# Side-chain replacements in a minibinder against the sarcosine oxidase gamma subunit

The site on the gamma subunit of Nitrincola sarcosine oxidase posed a problem of mixed chemistry. Its largely helical surface set nonpolar alanine, valine and leucine among glutamine, threonine, histidine and aspartate. Covering nonpolar groups is generally favorable, but covering their polar neighbors strips away water, a cost that a binder must repay with hydrogen bonds. All structures and binding outcomes described here were computed, and none was measured at the bench.

Target sequence: MTQLNFERLADWQGWIMTGPDSTSALTGAGLPVPDGPLSALQADAAIVARTGRDEFMVFMPSGGSAPVGEWCFQRHDTIFRLSGADWLAVMAQLCQFDFRQMRPGDWQMLAVAGINCWLYAPADRPDTLLLGCDPGFSAYLAHTFEAVINDVGQTSVDRGDV

Starting binder, 82 residues: SPFRDPDFLKEEGLEIVRENMGEELEDVSFIPLPPLSADLLPFALESGGRFYVFLADPESETVYPLVRFNNWTEDAVREYFQ

Backbone model:
């Protein structure tokens, strides 16, 4: 029997922060500053990813302390959570990246089913992947994930997997 | 444009599968799918009951891989873009 959970996360906030004052805006909000390019840190439920030299993406549940600044712009990303023992098989049908190489705390920016997404592997939730996309692709990605999840489930049934 | 030519697109798709998965597909069928617009042309390659779905974009001269299905029928893949 295949155990997969796929859900859209409600009530999350997002920002993109750019410019030479972006680090100060993060620390002013009590948020961590990732050091390396395309790296991420998590504080409580807030995720901060460095996406350029002076560029960061921030995501958190509603009610958290938002970063503020002249070059801090709100994002309305749709965020999904994929979890379960077979999540690697699902992603193998949607993305060319080998997710067996994804480590806890890793951040990636990849095309998933042809859509640019960010992906984050929470260190405190094994077998879990968060991914975000432009809200204009929310329905397409949800539909595609559900189709692939059904396809993976049929593979398990066809091989007699219970 | 070669990005509207099925023979060209088939070879592009095969090269993408070879590069991304290290696979040489056998007995490949080219399946045109319903267009997303006048200039966004999805298609599939079928081999061994698996469907490898792509999007051809003649404007950018690019073929994008989208998704693979292992257990679907051709009709299901065609309806996916409806």
């Amino acid at each position: 029997m295949t155990q997969l959970n796929f859900e859209r996360l409600a009530d999350w906030q997002g920002w993109i922060m750019t410019g030479p004052d972006s680090t100060s805006a993060l620390t002013g909000a009590g948020l961590p500053v990732p050091d390396g390019p395309l790296s991420a840190l998590q504080a409580d439920a807030a995720i901060v990813a460095r996406t350029g030299r002076d560029e960061f993406m921030v995501f958190m549940p509603s009610g958290g302390s938002a970063p503020v600044g002249e070059w801090c712009f709100q994002r309305h990303d749709t965020i999904f959570r994929l979890s379960g023992a077979d999540w690697l098989a699902v992603m193998a049908q949607l993305c060319q990246f080998d997710f067996r190489q994804m480590r806890p705390g890793d951040w990636q920016m990849l095309a998933v089913a042809g859509i640019n997404c960010w992906l984050y592997a929470p260190a405190d939730r094994p077998d879990t992947l968060l991914l975000g996309c432009d809200p204009g692709f929310s329905a397409y990605l949800a539909h595609t994930f559900e189709a692939v999840i059904n396809d993976v489930g049929q593979t398990s049934v066809d091989r007699g997997d219970v | 444009s070669p990005f509207r030519d099925p023979d060209f697109l088939k070879e592009e798709g095969l090269e993408i599968v070879r590069e991304n998965m290290g696979e040489e597909l056998e007995d490949v069928s080219f399946i045109p799918l319903p267009p997303l617009s006048a200039d966004l042309l999805p298609f599939a390659l079928e081999s061994g009951g698996r469907f490898y779905v792509f999007l051809a974009d003649p404007e950018s001269e690019t073929v994008y891989p989208l998704v693979r299905f292992n257990n679907w029928t051709e009709d299901a893949v065609r309806e996916y873009f409806q």

In the starting model, the binder met the target with its fourth strand (Leu66 to Phe69), the following loop (Asn70 to Trp72), Asn20 in helix 1 and Tyr80 in helix 2. Each design was built on and compared with the baseline, meaning the best design up to that point, initially the starting binder. All replacements were in the binder.

Design 1. Phe69→Arg, in strand 4, was predicted to bind far worse. The phenylalanine had rested against the target's Ala147 and Asp151, whereas the arginine variant could not be placed reliably. A nearby aspartate might seem to invite a positive charge, but arginine is costly to bury and probably could not substitute for the nonpolar ring. Phe69 stayed.

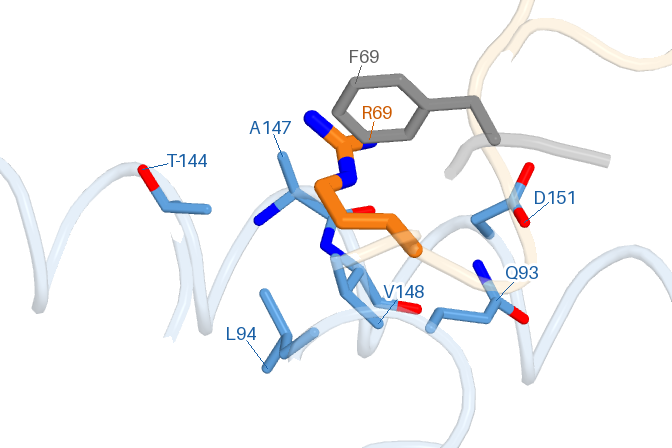
Phe69→Arg overlaid on the baseline pose, with the old side chain in gray, the new one in orange and target residues, including Ala147, Val148 and Asp151, in blue. The close-ups each come from a single predicted structure, whose polar contacts are dashed; the text counts only contacts that most of the models share.

Design 2. With Leu66→Ile in strand 4 and Tyr80→His in helix 2, computed binding went down sharply. Leu66 had lain against the target's Ala113, while Tyr80 had covered its His143, Thr144 and Ala147 and hydrogen-bonded to Thr144. No trustworthy complex emerged, and the pair was dropped. Isoleucine branches closer to the backbone and histidine has a smaller, more polar ring, so either could have been responsible.

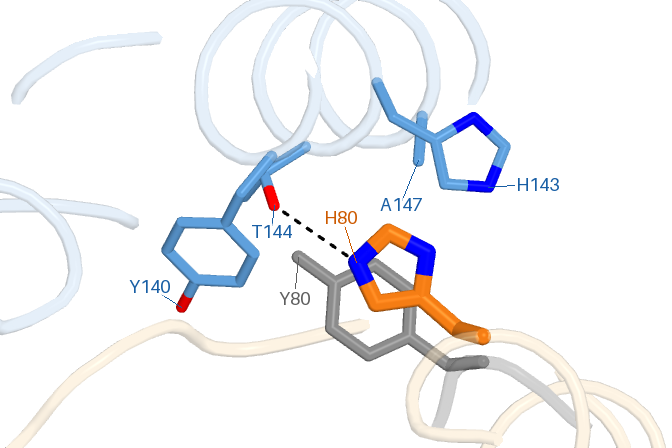
Tyr80→His beside target residues Tyr140, His143, Thr144 and Ala147.

Design 3. Tyr80→Thr alone was predicted to bind much worse, and its position on the target was uncertain. Threonine kept a hydroxyl group but was presumably too short to reach across the target helix as the tyrosine ring had. The starting binder remained the baseline.

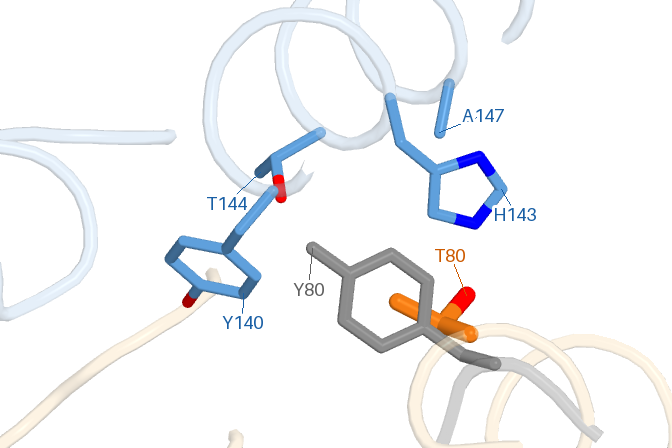
Tyr80→Thr overlaid on the baseline pose, near target residues His143, Thr144 and Ala147.

Design 4. After Tyr64→Gln in strand 4, computed binding went up. The tyrosine had made no lasting contact, while the glutamine hydrogen-bonded to the backbone of the target's Gly114. A flexible amide plausibly suited this loop, since glycine leaves its backbone accessible. Farther away, the binder's Trp72 gained hydrogen bonds to the target's Asn150 and Asp151, so the benefit may not have been purely local. This design became the baseline.

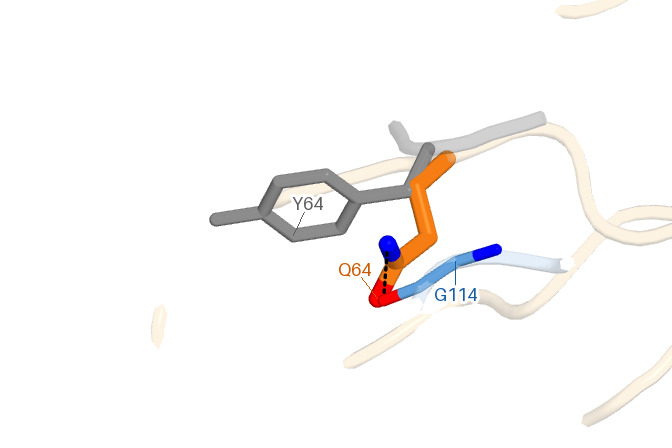
Tyr64→Gln with the target's Gly114.

Design 5. Ala76→Lys, in helix 2, was predicted to bind better. The alanine had no consistent contact, and the lysine only grazed the target's Asn150. Its length and charged tip may have suited the polar rim of the site, though so light a contact did not fully explain the gain. Lys76 joined Gln64 in the baseline.

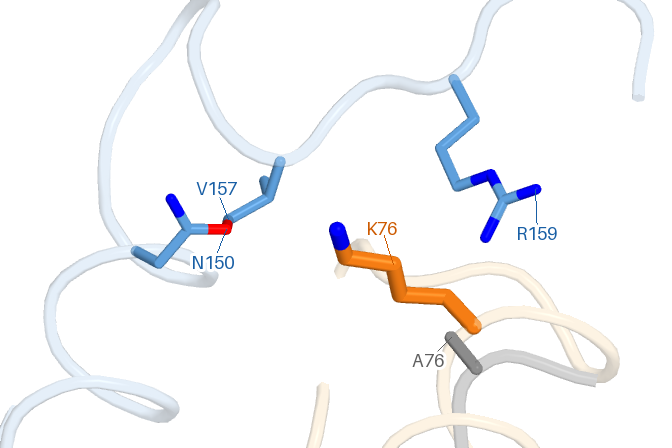
Ala76→Lys with target residues Asn150, Val157 and Arg159.

Design 6. Asn20→Arg, in helix 1, left computed binding essentially unchanged. The asparagine had leaned on the target's Gln96 and hydrogen-bonded to it, whereas the arginine merely brushed it. The binder's neighboring Met21 now settled against Gln96, which may have offset the loss. The baseline kept Asn20.

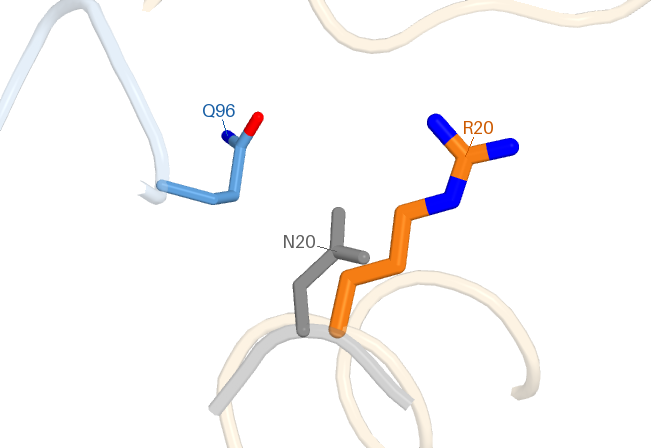
Asn20→Arg with the target's Gln96.

Design 7. Combining Trp72→Asp in the loop with Tyr80→Ser sent computed binding far down. Trp72 had covered the target's Ala147, Asn150 and Asp151, and Tyr80 the adjoining stretch of the same helix. With both rings gone, no dependable arrangement was found. Lost packing was a likely cause, perhaps along with repulsion between the new aspartate and Asp151, but the effects could not be separated. Neither replacement was kept.

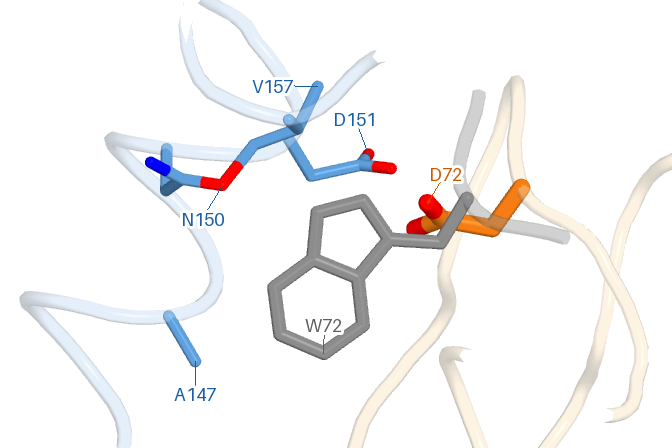
Trp72→Asp overlaid on the baseline pose, near target residues Ala147, Asn150 and Asp151.

Design 8. The strand 4 pair Leu66→Lys and Val67→Leu was predicted to bind far worse and was discarded. Leu66 had skimmed the target around Leu94, Ala113 and Tyr140, while Val67 had nestled against its Leu94 and Thr144. The variant had no well-defined placement. A charge in partly nonpolar surroundings, or a larger side chain in valine's space, could have disturbed the strand's fit.

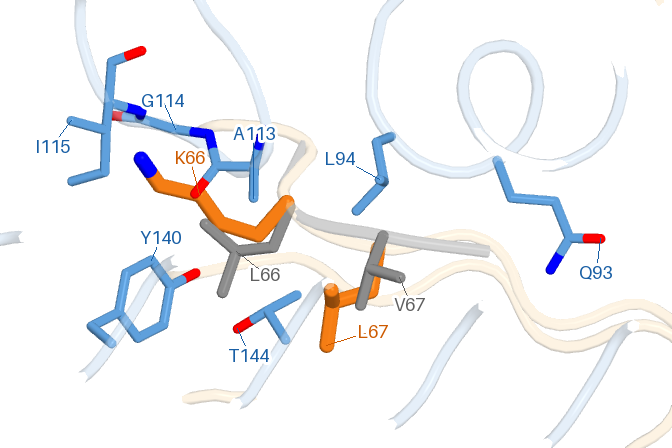
Leu66→Lys and Val67→Leu overlaid on the baseline pose, near target residues Leu94, Ala113, Tyr140 and Thr144.

Design 9. Tyr80→Thr, now in the presence of Gln64 and Lys76, was again predicted to bind much worse. The tyrosine had still spanned the target's His143, Thr144 and Ala147, and without it the modelled complex became unreliable. Gains elsewhere apparently could not make up for a small side chain here, and the baseline stood.

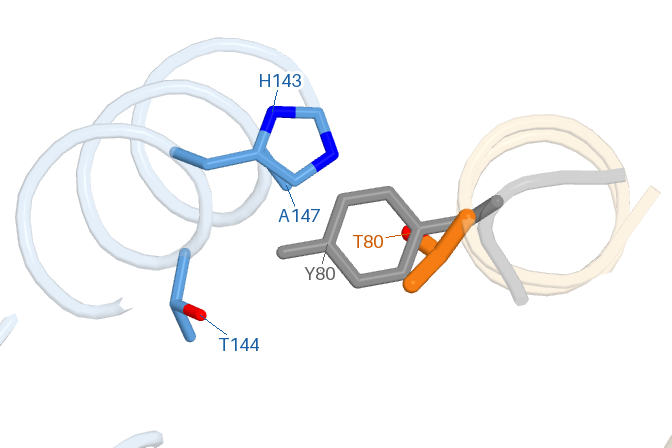
Tyr80→Thr overlaid on the baseline pose, facing target residues His143, Thr144 and Ala147.

Design 10. Computed binding went down steeply with Asn70→Tyr in the loop and Tyr80→Asn. Asn70 had hydrogen-bonded to the target's Gln93 through its side chain and to Asp151 through its backbone. The variant yielded no convincing complex and was set aside. Shrinking residue 80 could have been sufficient alone, so the result said little about position 70.

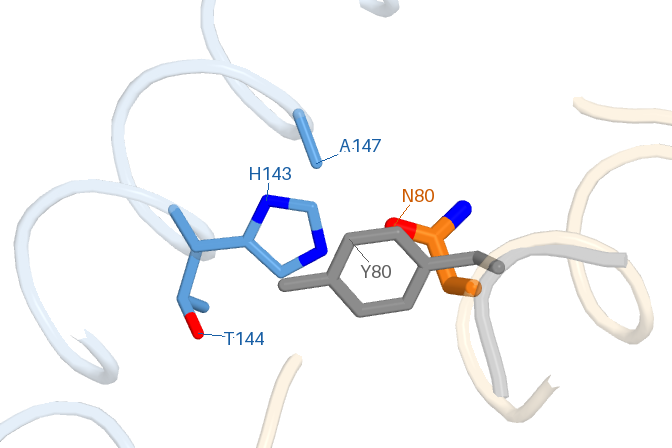
Tyr80→Asn overlaid on the baseline pose, near target residues His143, Thr144 and Ala147.

Design 11. A binder carrying Leu66→Phe and Arg68→Phe, both in strand 4, was predicted to bind far worse. Leu66 had made only glancing contacts, but Arg68 had lain against the target's Gln93 and paired with it backbone to backbone. The bulky rings might have hindered that close approach, although no reliable structure was available to show it. The baseline was retained.

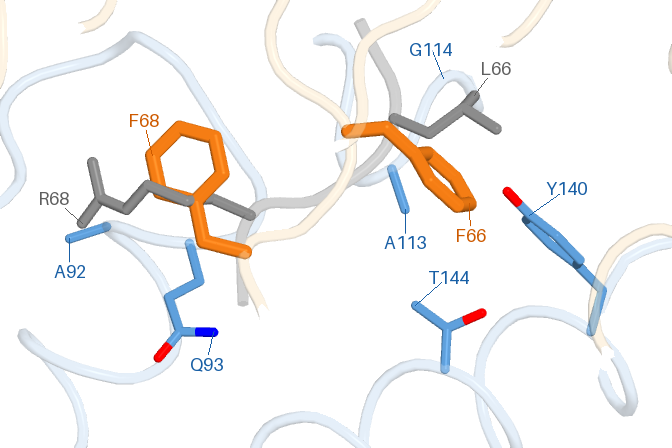
Arg68→Phe and Leu66→Phe with target residues including Gln93, Ala113 and Tyr140.

Design 12. With Pro65→Ala in strand 4 and Glu79→Ala in helix 2, computed binding went a long way down. Pro65 had scarcely reached the target's Gly114 and Glu79 had no persistent partner, so the contacts did not explain why this binder found no clear placement. Proline's rigidity or glutamate's charge may have supported the binder's own shape. Both original residues stayed.

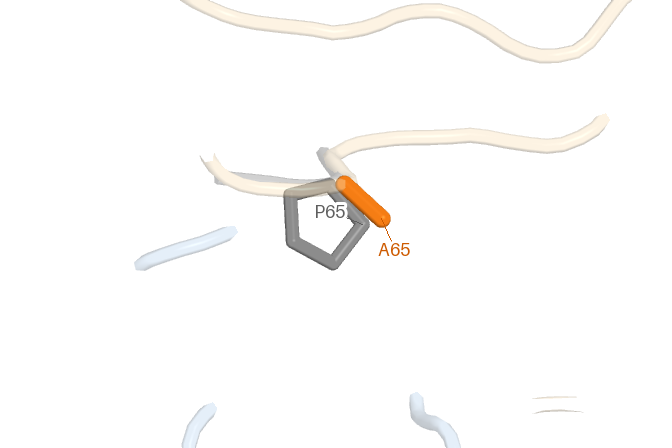
Pro65→Ala overlaid on the baseline pose, with no target residue close enough to draw.

Design 13. Arg68→Gln together with Tyr80→Phe was predicted to bind better. Gln68 preserved the packing and hydrogen bonds with the target's Gln93, as could be expected for bonds made by the binder's backbone. Phe80 gave up hydrogen bonding to the target's Thr144 but still covered His143, Thr144 and Ala147, and its backbone bonded to His143. The binder's Asn71 also gained packing against the target's Gln154. Neither replacement could be credited alone, but the result suggested that tyrosine's ring had mattered more than its hydroxyl. Both entered the baseline.

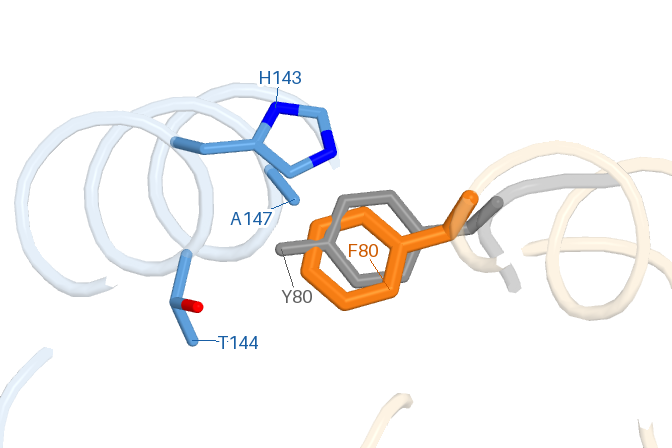
Tyr80→Phe with target residues His143, Thr144 and Ala147.

Design 14. Leu66→His plus Phe80→Ile drove computed binding sharply down. Leu66 had lightly touched the target near Ala113 and Tyr140, and Phe80 had lain along its helix, but the variant could not be positioned with any certainty. Isoleucine is nonpolar yet lacks a broad, flat face, so shape may have mattered at position 80, though His66 could also have done the damage. Neither was carried forward.

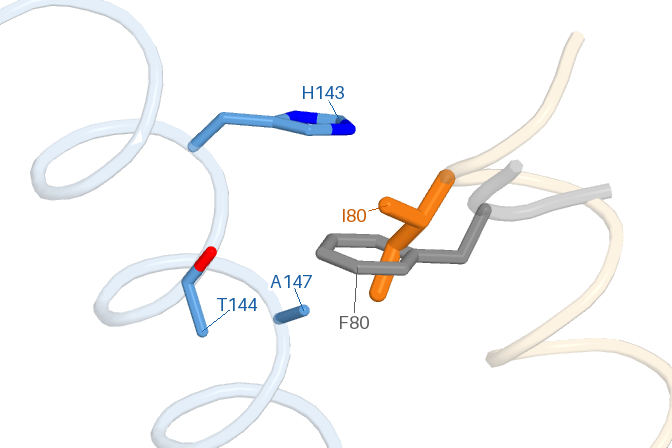
Phe80→Ile overlaid on the baseline pose, near target residues His143, Thr144 and Ala147.

Design 15. The single loop replacement Trp72→Asn was predicted to bind much worse. Tryptophan had spread over the target's Ala147, Asn150 and Asp151 and hydrogen-bonded to Asn150 and Asp151, whereas asparagine offered only hydrogen bonding to Asp151. The binder's Phe69 also lost its packing with the target's Val148, and Lys76 lost a hydrogen bond it had by then formed with Asn150. New contact between the binder's Asn71 and the target's Thr155 did not compensate. The large indole ring seemed to steady its neighbors as well as cover surface, and it was kept.

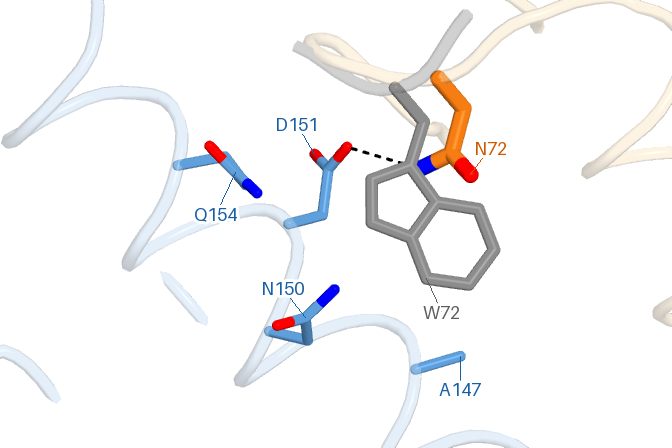
Trp72→Asn with target residues Ala147, Asn150, Asp151 and Gln154.

Design 16. For Leu66→Phe on its own, computed binding went down. Where leucine had touched only lightly, phenylalanine pressed against the target's Ala113, Tyr140 and Thr144. The added contact did not account for the decline, unless the ring was crowding the interface. The loss was milder than in design 11, hinting that Arg68→Phe had contributed there, although the baselines differed. Leu66 remained.

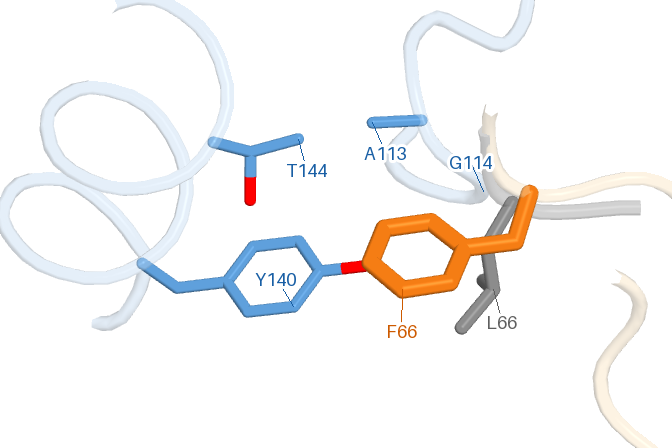
Leu66→Phe with target residues Ala113, Gly114, Tyr140 and Thr144.

Design 17. Phe69→Leu was predicted to bind far worse and was not adopted. The ring had sat against the target's Ala147, Val148 and Asp151, and the leucine variant gave no credible bound structure. Taken with the arginine in design 1, this suggested that the position depended on phenylalanine's size and flatness, and that nonpolar character alone was insufficient.

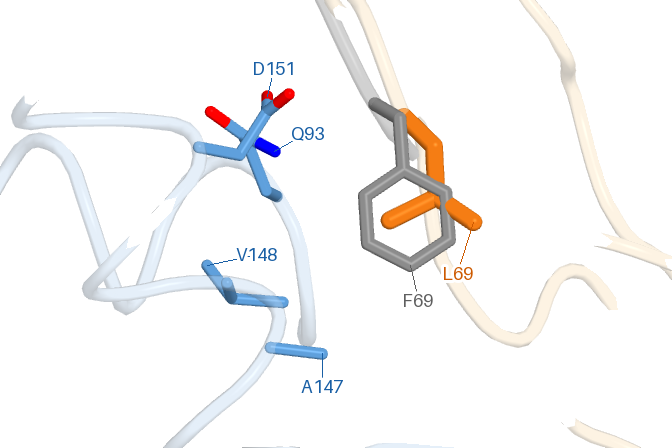
Phe69→Leu with target residues Gln93, Ala147, Val148 and Asp151.

The best design overall was design 13, which carried Tyr64→Gln, Arg68→Gln, Ala76→Lys and Tyr80→Phe. It was predicted to bind far better than the starting binder, and its interface was modelled with confidence.

Final sequence: SPFRDPDFLKEEGLEIVRENMGEELEDVSFIPLPPLSADLLPFALESGGRFYVFLADPESETVQPLVQFNNWTEDKVREFFQ

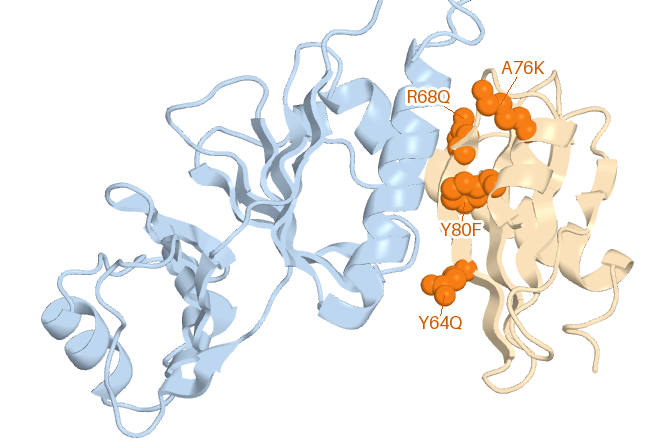
The whole final complex, with the target in pale blue, the binder in pale orange and the side chains that differ from the start as orange spheres.

Above all, the predictions favored large aromatic side chains along the target helix running from His143 to Asp151. The binder's Phe69, Trp72 and Phe80 converged on the target's small Ala147, and a single nonaromatic replacement at any of these positions greatly lowered computed binding. Position 80 accepted tyrosine or phenylalanine, pointing to the ring as the feature to preserve.

Around that core, the favored models held the binder's Val67 against the target's Leu94 and Thr144, and used backbone hydrogen bonds from binder residue 68 to the target's Gln93 and from binder residues 70 to 72 to its Asp151. At the edges, the predictions preferred flexible polar side chains: glutamine at 64, reaching the target's Gly114, and lysine at 76, near its Asn150. Position 20 tolerated either asparagine or arginine. The predictions argued against trading the core rings for smaller or charged side chains, against enlarging Leu66 to phenylalanine, and against assuming that residues with little target contact, such as the binder's Pro65 and Glu79 taken together, were free to change.